Mutating a minibinder against dihydrofolate reductase

The target is dihydrofolate reductase from Bacillales, with the sequence: MISMISAHDLNRVIGKDGEMPWHLPDDLKYFQKVTSGHSILMGRKTFESMNGPLKNRKNIVLTRDENWHHEGAIVVKTLDEGLRILNESDEGFVIGGGEIYKMAIDRADRLYITLIHDKFEGDTYFPSYTEDEWKVSSKVKGIRDEKNPYDFEYIVYDRI

The starting minibinder has the sequence: DEEDEEEAEDLAILYLQFYIPNFSEEIYKRFPEENRKELIEAYNHATPEELKELAEKFMKELQ

This is the structural model for those sequences.
């Protein structure tokens, strides 16, 4: 099955100038818990911004650059190729960036959304999605504290 | 125990990969073990600013 995982704010901001606009280490812990041991699909820009590859995951990088390679990355040239590899296991994850999310969301079966109850300036967004197509299957409040200074929720959506 | 220490190290590496420019697992493995332990301790107990400063210091020492 194809899942997507993202953290976004109330306006679906996911990034500003190639970085996350927030500091939320508990979400990184959640991301690791959900994706470790699975395949992850991302754009080249996301792979480079995360200083990839990420340990204990099959790192799949979508790029049209025929000459791009990196040790520990499986390079694919099309979305269909990337999604085929994700489907070789029980659950594969699209992890960004914004263009990859936009390309993949109509093919996704499940969304893992960390909803941050705040508004940030951003230049990159998670694609819009509606409850006409997506049903909440889990919603868990995150814990606001000194290290995680926002109100946030972990929401899982299943496609209707 | 050893599994808990590995999980803590993996989380620290992931955090540093996401928040510290040019930080990678490959670079982390090049750090002396003493420095790796200090980074994990800082991840657990220091401020984000202190952790960033320490990671950047250790990366600079590899150059």
């Amino acid at each position: 099955m194809i899942s997507m995982i993202s953290a976004h704010d109330l306006n679906r901001v996911i990034g500003k100038d190639g970085e996350m606009p927030w500091h939320l280490p508990d979400d990184l812990k959640y991301f690791q818990k959900v994706t470790s041991g699975h395949s992850i699909l991302m754009g080249r820009k996301t792979f480079e911004s995360m200083n990839g590859p990420l340990k204990n995951r099959k790192n799949i990088v979508l790029t049209r650059d025929e000459n791009w390679h990196h040790e520990g990355a499986i390079v694919v040239k099309t979305l269909d190729e990337g999604l085929r590899i994700l489907n070789e296991s029980d659950e594969g994850f699209v992890i960004g960036g914004g263009e990859i999310y936009k390309m993949a969301i109509d093919r996704a079966d499940r969304l893992y959304i960390t909803l941050i109850h705040d508004k940030f300036e951003g230049d990159t967004y998670f694609p819009s999605y509606t409850e006409d197509e997506w049903k909440v299957s889990s919603k868990v409040k995150g814990i606001r504290d000194e290290k995680n200074p926002y109100d946030f929720e972990y929401i899982v959506y299943d496609r209707i | 125990d050893e599994e808990d220490e590995e999980e803590a190290e993996d989380l620290a590496i992931l955090y540093l990969q996401f928040y510290i420019p040019n930080f990678s697992e490959e670079i982390y493995k090049r750090f002396p073990e003493e420095n790796r332990k200090e980074l994990i301790e800082a991840y657990n107990h220091a401020t984000p600013e202190e952790l960033k400063e320490l990671a950047e210091k250790f990366m600079k020492e590899l150059q």

All structures and binding effects here are model predictions, and experiments might show otherwise.

1. The short version for D to T at position 10 and L to I at position 11 of the binder: likely worse binding. In the starting design, which is the first reference, D10 forms a salt bridge with target K55, and L11 lies against target K29 and Q32. The variant cannot be placed reliably on the target. Threonine removes the charge, and both new residues are β-branched and less suited to this first helix, so either could be responsible.

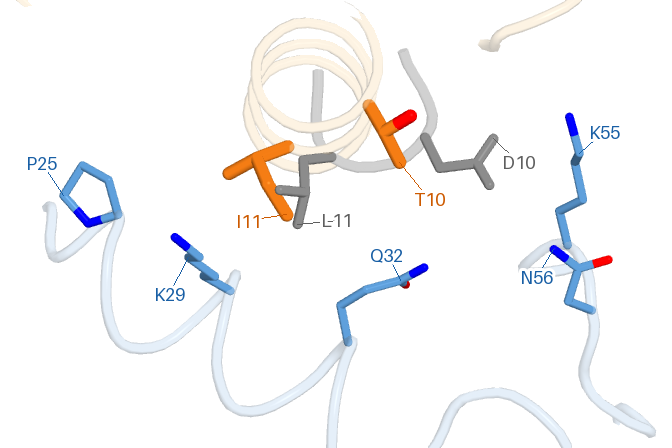
L to I at position 11 and D to T at position 10 (old side chains gray, new ones orange), with target K29, Q32 and K55 in blue. In every panel, a dashed line is a polar contact in that particular model; the text counts only contacts that most of the models share.

2. With N to G at position 22 and N to V at position 44, predicted binding holds roughly steady. The loop residue at binder position 22 hydrogen-bonds to target N51 through its backbone, which glycine does equally well. In the third helix, V44 only grazes target K147, where N44 makes a backbone hydrogen bond, apparently at little cost. The reference stays as it is.

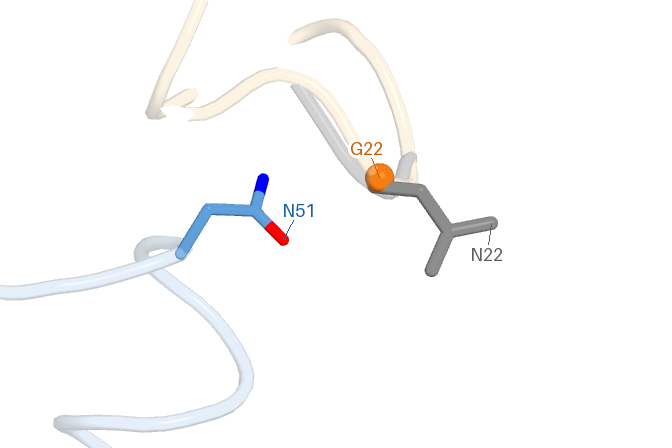
N to G at position 22, beside target N51.

3. If L to Y at position 14, F to L at position 18 and P to L at position 48 are introduced, the target is expected to find the binder a far looser partner. In the reference, L14 rests on target L28, Q32 and L54, F18 on target M20, L28 and M50, and P48 on target H23. No dependable pose emerges. Tyrosine may be too bulky or polar for the largely hydrophobic site at 14, although the three mutations cannot be separated.

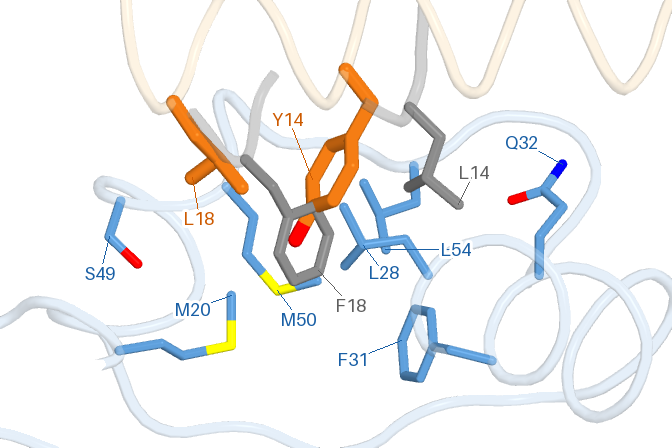
L to Y at position 14 and F to L at position 18, among target M20, L28, M50 and L54.

4. For Y to K at position 19 with N to G at position 22, the prediction in brief is worse binding. Binder Y19 lays its ring against target M20, H23 and L28 and hydrogen-bonds to the backbone of target L24. The variant's placement is uncertain. Since G22 is tolerated in step 2, the likelier cause is the exchange of that ring for a flexible, charged chain.

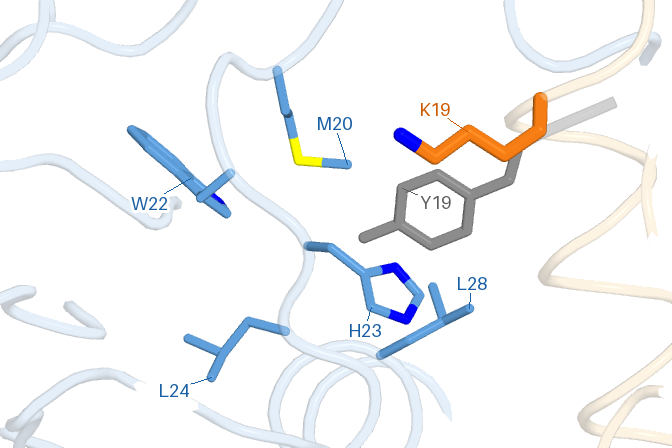
Y to K at position 19, near target M20, H23, L24 and L28.

5. With L to R at position 14, E to A at position 25 and Y to H at position 43, modelled binding weakens sharply. Binder E25, in the second helix, leans on target K55, while Y43 scarcely reaches target K147. There is no trustworthy pose to inspect, but placing a charge between target L28 and L54, where binder L14 sits, is a plausible liability.

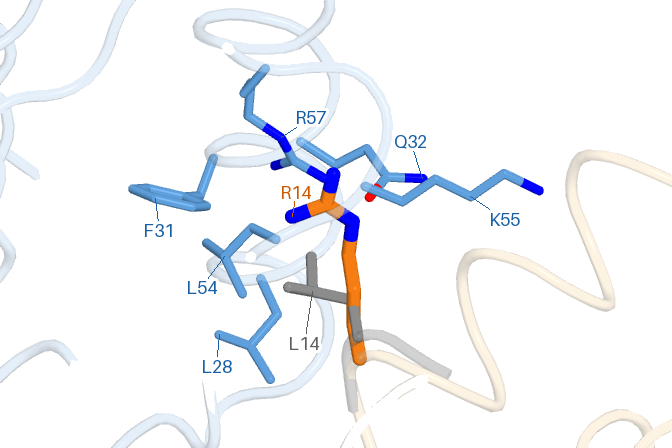
L to R at position 14, overlaid on the reference pose near target L28, Q32 and L54.

6. Engineering in D to Q at position 10 and I to N at position 20 is predicted to give the target a much looser partner. Glutamine cannot reproduce the salt bridge from binder D10 to target K55. Binder I20 bonds to target N51 through its backbone, so its side chain may matter more for shaping the loop. With no reliable pose, the two effects remain unresolved.

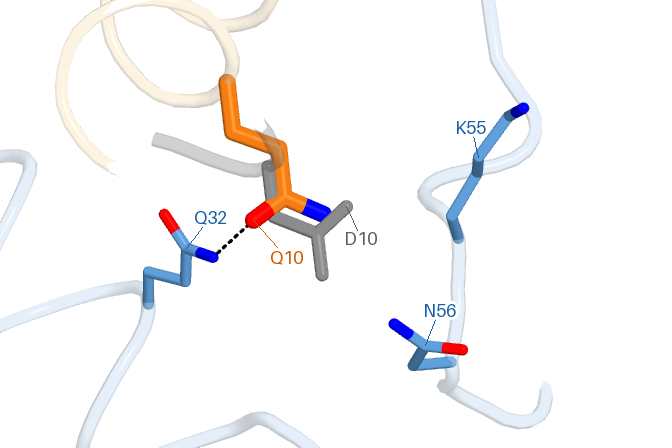
D to Q at position 10, near target K55 and N56.

7. The short version for L to W at position 14, Y to W at position 15 and S to I at position 24: likely far worse binding. Binder Y15 hydrogen-bonds to target H23 and lies across target H23, P25 and L28, whereas binder S24 only brushes target N51. The variant finds no convincing position. Adjacent tryptophans may overcrowd the face that the first helix presents to target L28.

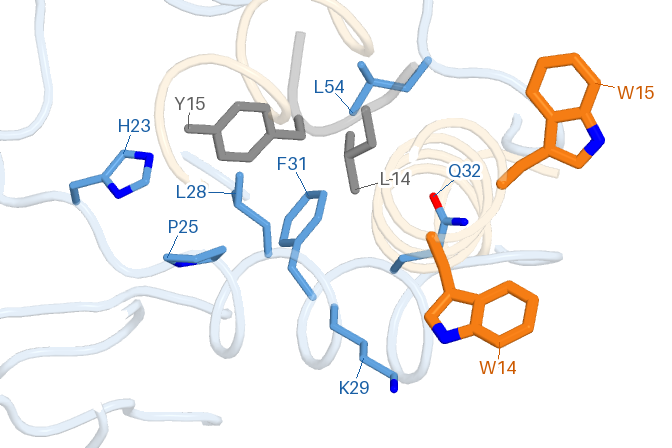
L to W at position 14 and Y to W at position 15, overlaid on the reference pose near target H23, P25 and L28.

8. With L to Y at position 11 and Y to R at position 19, predicted binding falls steeply. These mutations alter the binder's contact with target K29 and Q32 and its contact with target M20, H23 and L28, and the resulting pose is unreliable. Like lysine in step 4, arginine is probably a poor substitute for the ring at 19. The contribution of Y11 is unknown.

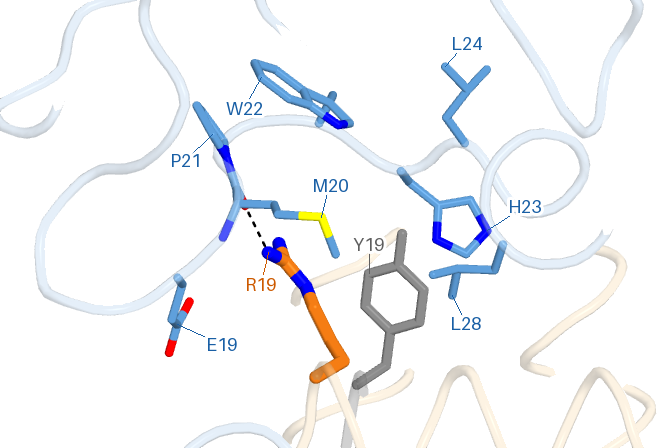
Y to R at position 19, near target M20, W22, H23 and L28.

9. If the binder carries I to H at position 20 and N to Q at position 22, the target should find it a looser partner, according to the prediction. Binder H20 keeps the backbone bond to target N51, and although Q22 loses it, binder P21 gains one. Binder F18 newly reaches target F31, while binder Y19 loses its bond to the target L24 backbone. This mixture of gains and losses does not clearly explain the decline.

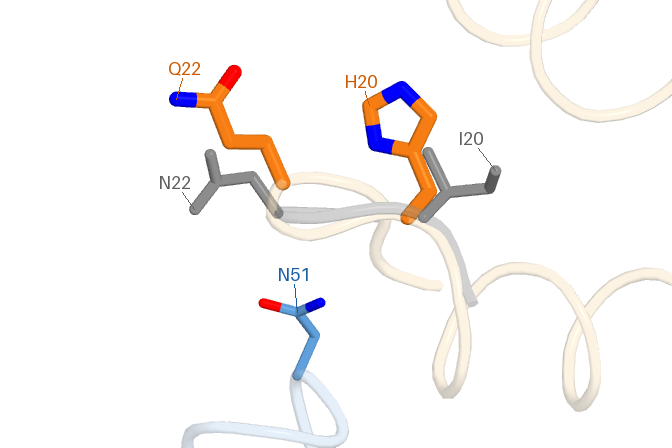
I to H at position 20 and N to Q at position 22, beside target N51.

10. For F to V at position 18 with P to F at position 48, the prediction in brief is better binding. Binder V18 keeps contact with target L28 but gives up M20 and M50, and binder N22 loses its bond to target N51. In the fourth helix, F48 takes over from proline against target H23. An aromatic ring may suit that histidine, or valine may relieve crowding, but the contacts alone do not account for the gain. Both mutations enter the reference.

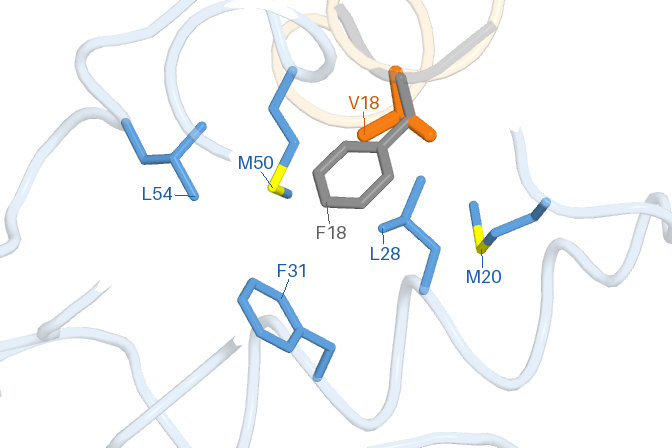
F to V at position 18, among target M20, L28 and M50.

11. With D to R at position 10, Q to M at position 17 and Y to D at position 19, computed binding weakens greatly. The binder moves to another site, with R10 skimming target K102 and M103, M17 against target E99, and D19 at target T63 and R64. It thereby abandons the bonds from D10 to target K55 and N56, from Q17 to target N51 and P53, and from Y19 to target L24. Repulsion between R10 and target K55 may contribute.

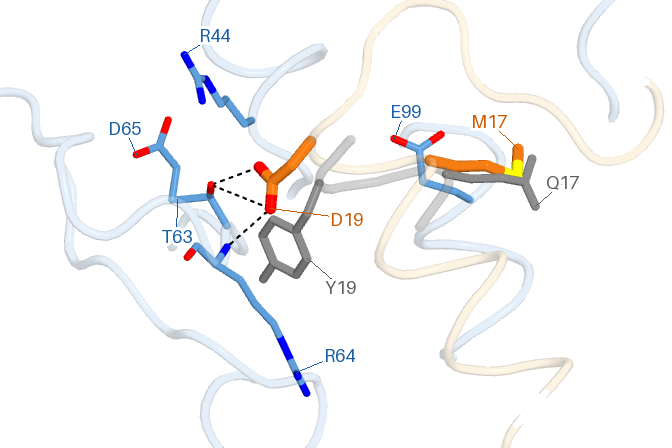
Y to D at position 19 and Q to M at position 17, with the binders superimposed near target T63, R64 and E99.

12. Given L to M at position 11, Y to K at position 19 and F to I at position 23, the target is expected to find this binder a far looser partner. Binder M11 and I23 preserve their predecessors' contacts. Binder K19 hydrogen-bonds to target W22 and H23 but leaves M20 and L24. Elsewhere, binder Y15 loses its bond to target H23 and D10 its bond to target N56, while V18 reaches target M50 and Y43 bonds to target K147. The new contacts seem not to compensate for the missing tyrosine.

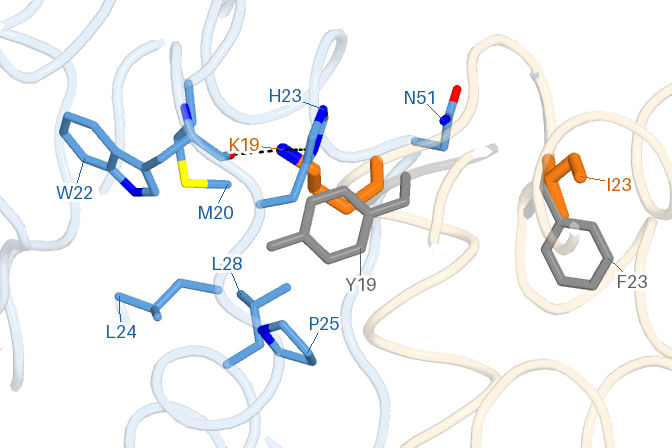
Y to K at position 19 and F to I at position 23, near target W22, H23, L28 and N51.

13. The short version for L to Y at position 14 and Y to R at position 19: likely far worse binding. In the reference, L14 touches target L28, F31, Q32 and L54, and Y19 covers target L28 from another side. The variant has no well-defined pose. Each mutation also appears in an earlier unfavorable combination, which suggests that this hydrophobic patch needs its original partners.

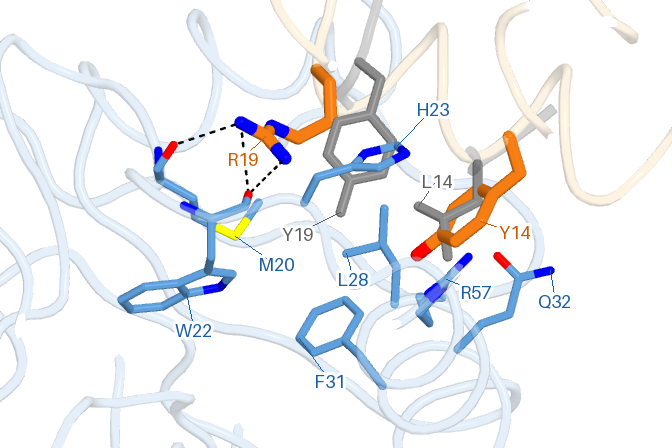
L to Y at position 14 and Y to R at position 19, near target H23, L28, F31 and Q32.

14. With I to V at position 20 and E to L at position 25, predicted binding improves. Binder V20 retains the backbone bond to target N51. Binder L25 still lies against target K55, though without the salt bridge that E25 makes in the reference. Leucine may suit the hydrocarbon stem of that lysine, whose charge binder D10 can satisfy, but neither mutation is tested alone. Both are carried forward.

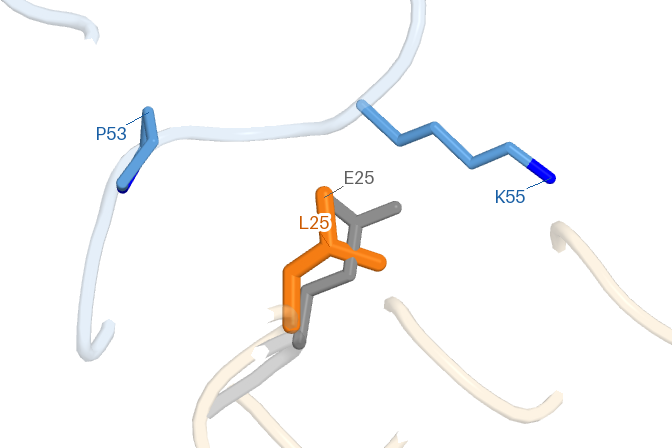
E to L at position 25, near target P53 and K55.

15. If L to S at position 14 and Y to E at position 19 are engineered in, the model gives the target a much looser partner. Serine is too small and polar to cover target L28 and L54 as binder L14 does, and glutamate puts a charge where the Y19 ring meets target H23 and L28. This loss of hydrophobic surface probably explains why no credible pose is found.

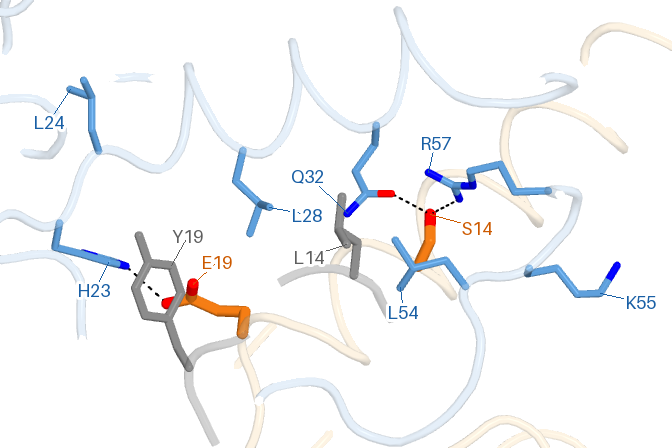
L to S at position 14 and Y to E at position 19, near target H23, L28 and L54.

16. For A to E at position 46 with F to I at position 48, the prediction in brief is worse binding. Binder A46 hardly meets target K147, whereas E46 lies against it and adds a salt bridge and a backbone hydrogen bond. Binder I48 still touches target H23. Because the changes at 46 look favorable, losing the aromatic ring at 48 is the likelier cause.

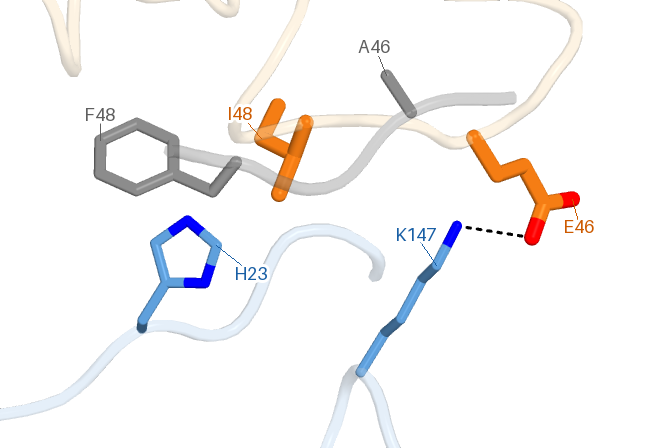
F to I at position 48 and A to E at position 46, beside target H23 and K147.

17. With E to Q at position 9, L to Y at position 14 and Y to H at position 19, modelled binding drops markedly. Binder E9 has no lasting contact with the target, so suspicion falls on the two positions beside target L28. Histidine keeps a ring at 19 but is shorter and more polar than tyrosine. The pose is too uncertain to distinguish its effect from that of Y14.

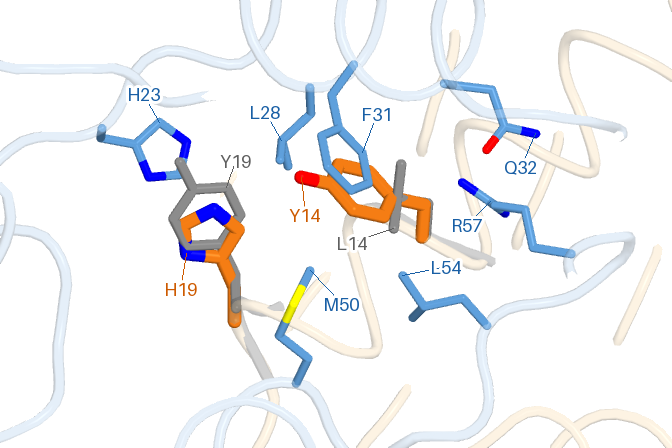
L to Y at position 14 and Y to H at position 19, overlaid on the reference pose near target H23, L28 and L54.

18. Introducing Y to R at position 15 and L to V at position 25 is predicted to leave the target with a far looser partner. Arginine removes the binder ring that meets target H23 and P25, and valine shortens the side chain resting on target K55. The variant cannot be positioned with confidence. Together with step 7, this suggests a preference for tyrosine at 15, though neither step isolates it.

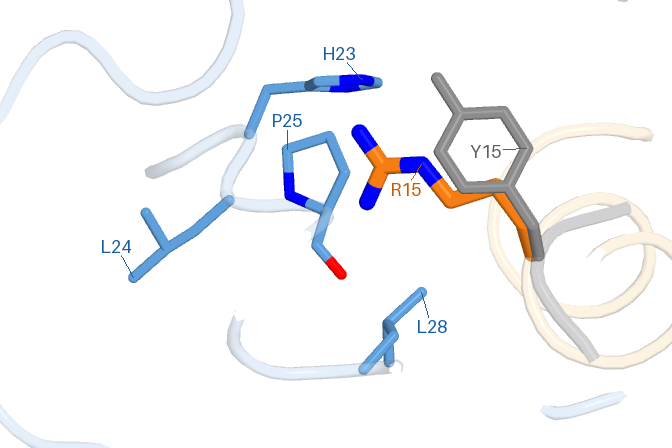
Y to R at position 15, overlaid on the reference pose near target H23, P25 and L28.

19. The short version for E to Q at position 6, L to F at position 11 and A to E at position 46: likely better binding. Binder F11 keeps target K29 and Q32 and extends to K33, plausibly because its broad ring suits their long side chains. Binder Q6, unlike E6, grazes target K55. Binder E46 lies against target K147 and makes a backbone bond to it, but also approaches the like-charged target D26. Binder Y43 gains contact with target K29, while D10 loses its bond to target N56. The three mutations share the credit and enter the reference.

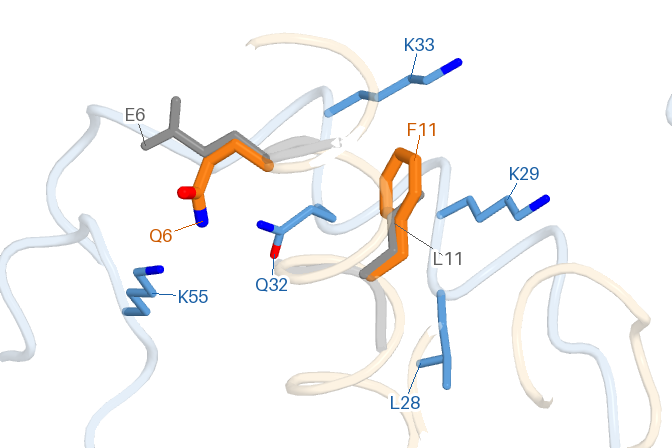
L to F at position 11 and E to Q at position 6, near target K29, Q32, K33 and K55.

The best design overall combines the mutations of steps 10, 14 and 19. It is predicted to bind far better than the start, with a confidently modelled interface, and its sequence is: DEEDEQEAEDFAILYLQVYVPNFSLEIYKRFPEENRKELIEAYNHETFEELKELAEKFMKELQ

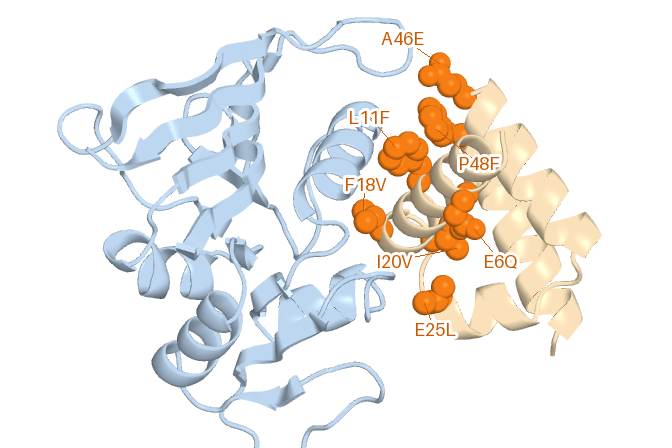
The final complex, with the target pale blue, the binder pale orange and side chains that differ from the start as orange spheres.

The predictions favor a first helix that covers the patch around target L28, with leucine at binder position 14, tyrosines at 15 and 19 beside target H23, and phenylalanine at 11 against target K29, Q32 and K33. Valine suffices at 18. They also favor aspartate at 10 and leucine at 25 against target K55, and phenylalanine at 48 against target H23, P25 and K147. Binder Q17, V20 and F23 hold target N51 through backbone bonds, so the shape of this segment probably matters, with a small hydrophobic residue preferred at 20. Glutamate at 46 is compatible with target K147, although it sits near target D26, and binder E26 likewise sits near target E71.

The predictions disfavor charged, small polar or large aromatic residues at binder position 14, replacement of either interface tyrosine, and loss of the negative charge at 10. Because every step combines mutations, these preferences remain inferences, best supported at positions 14 and 19.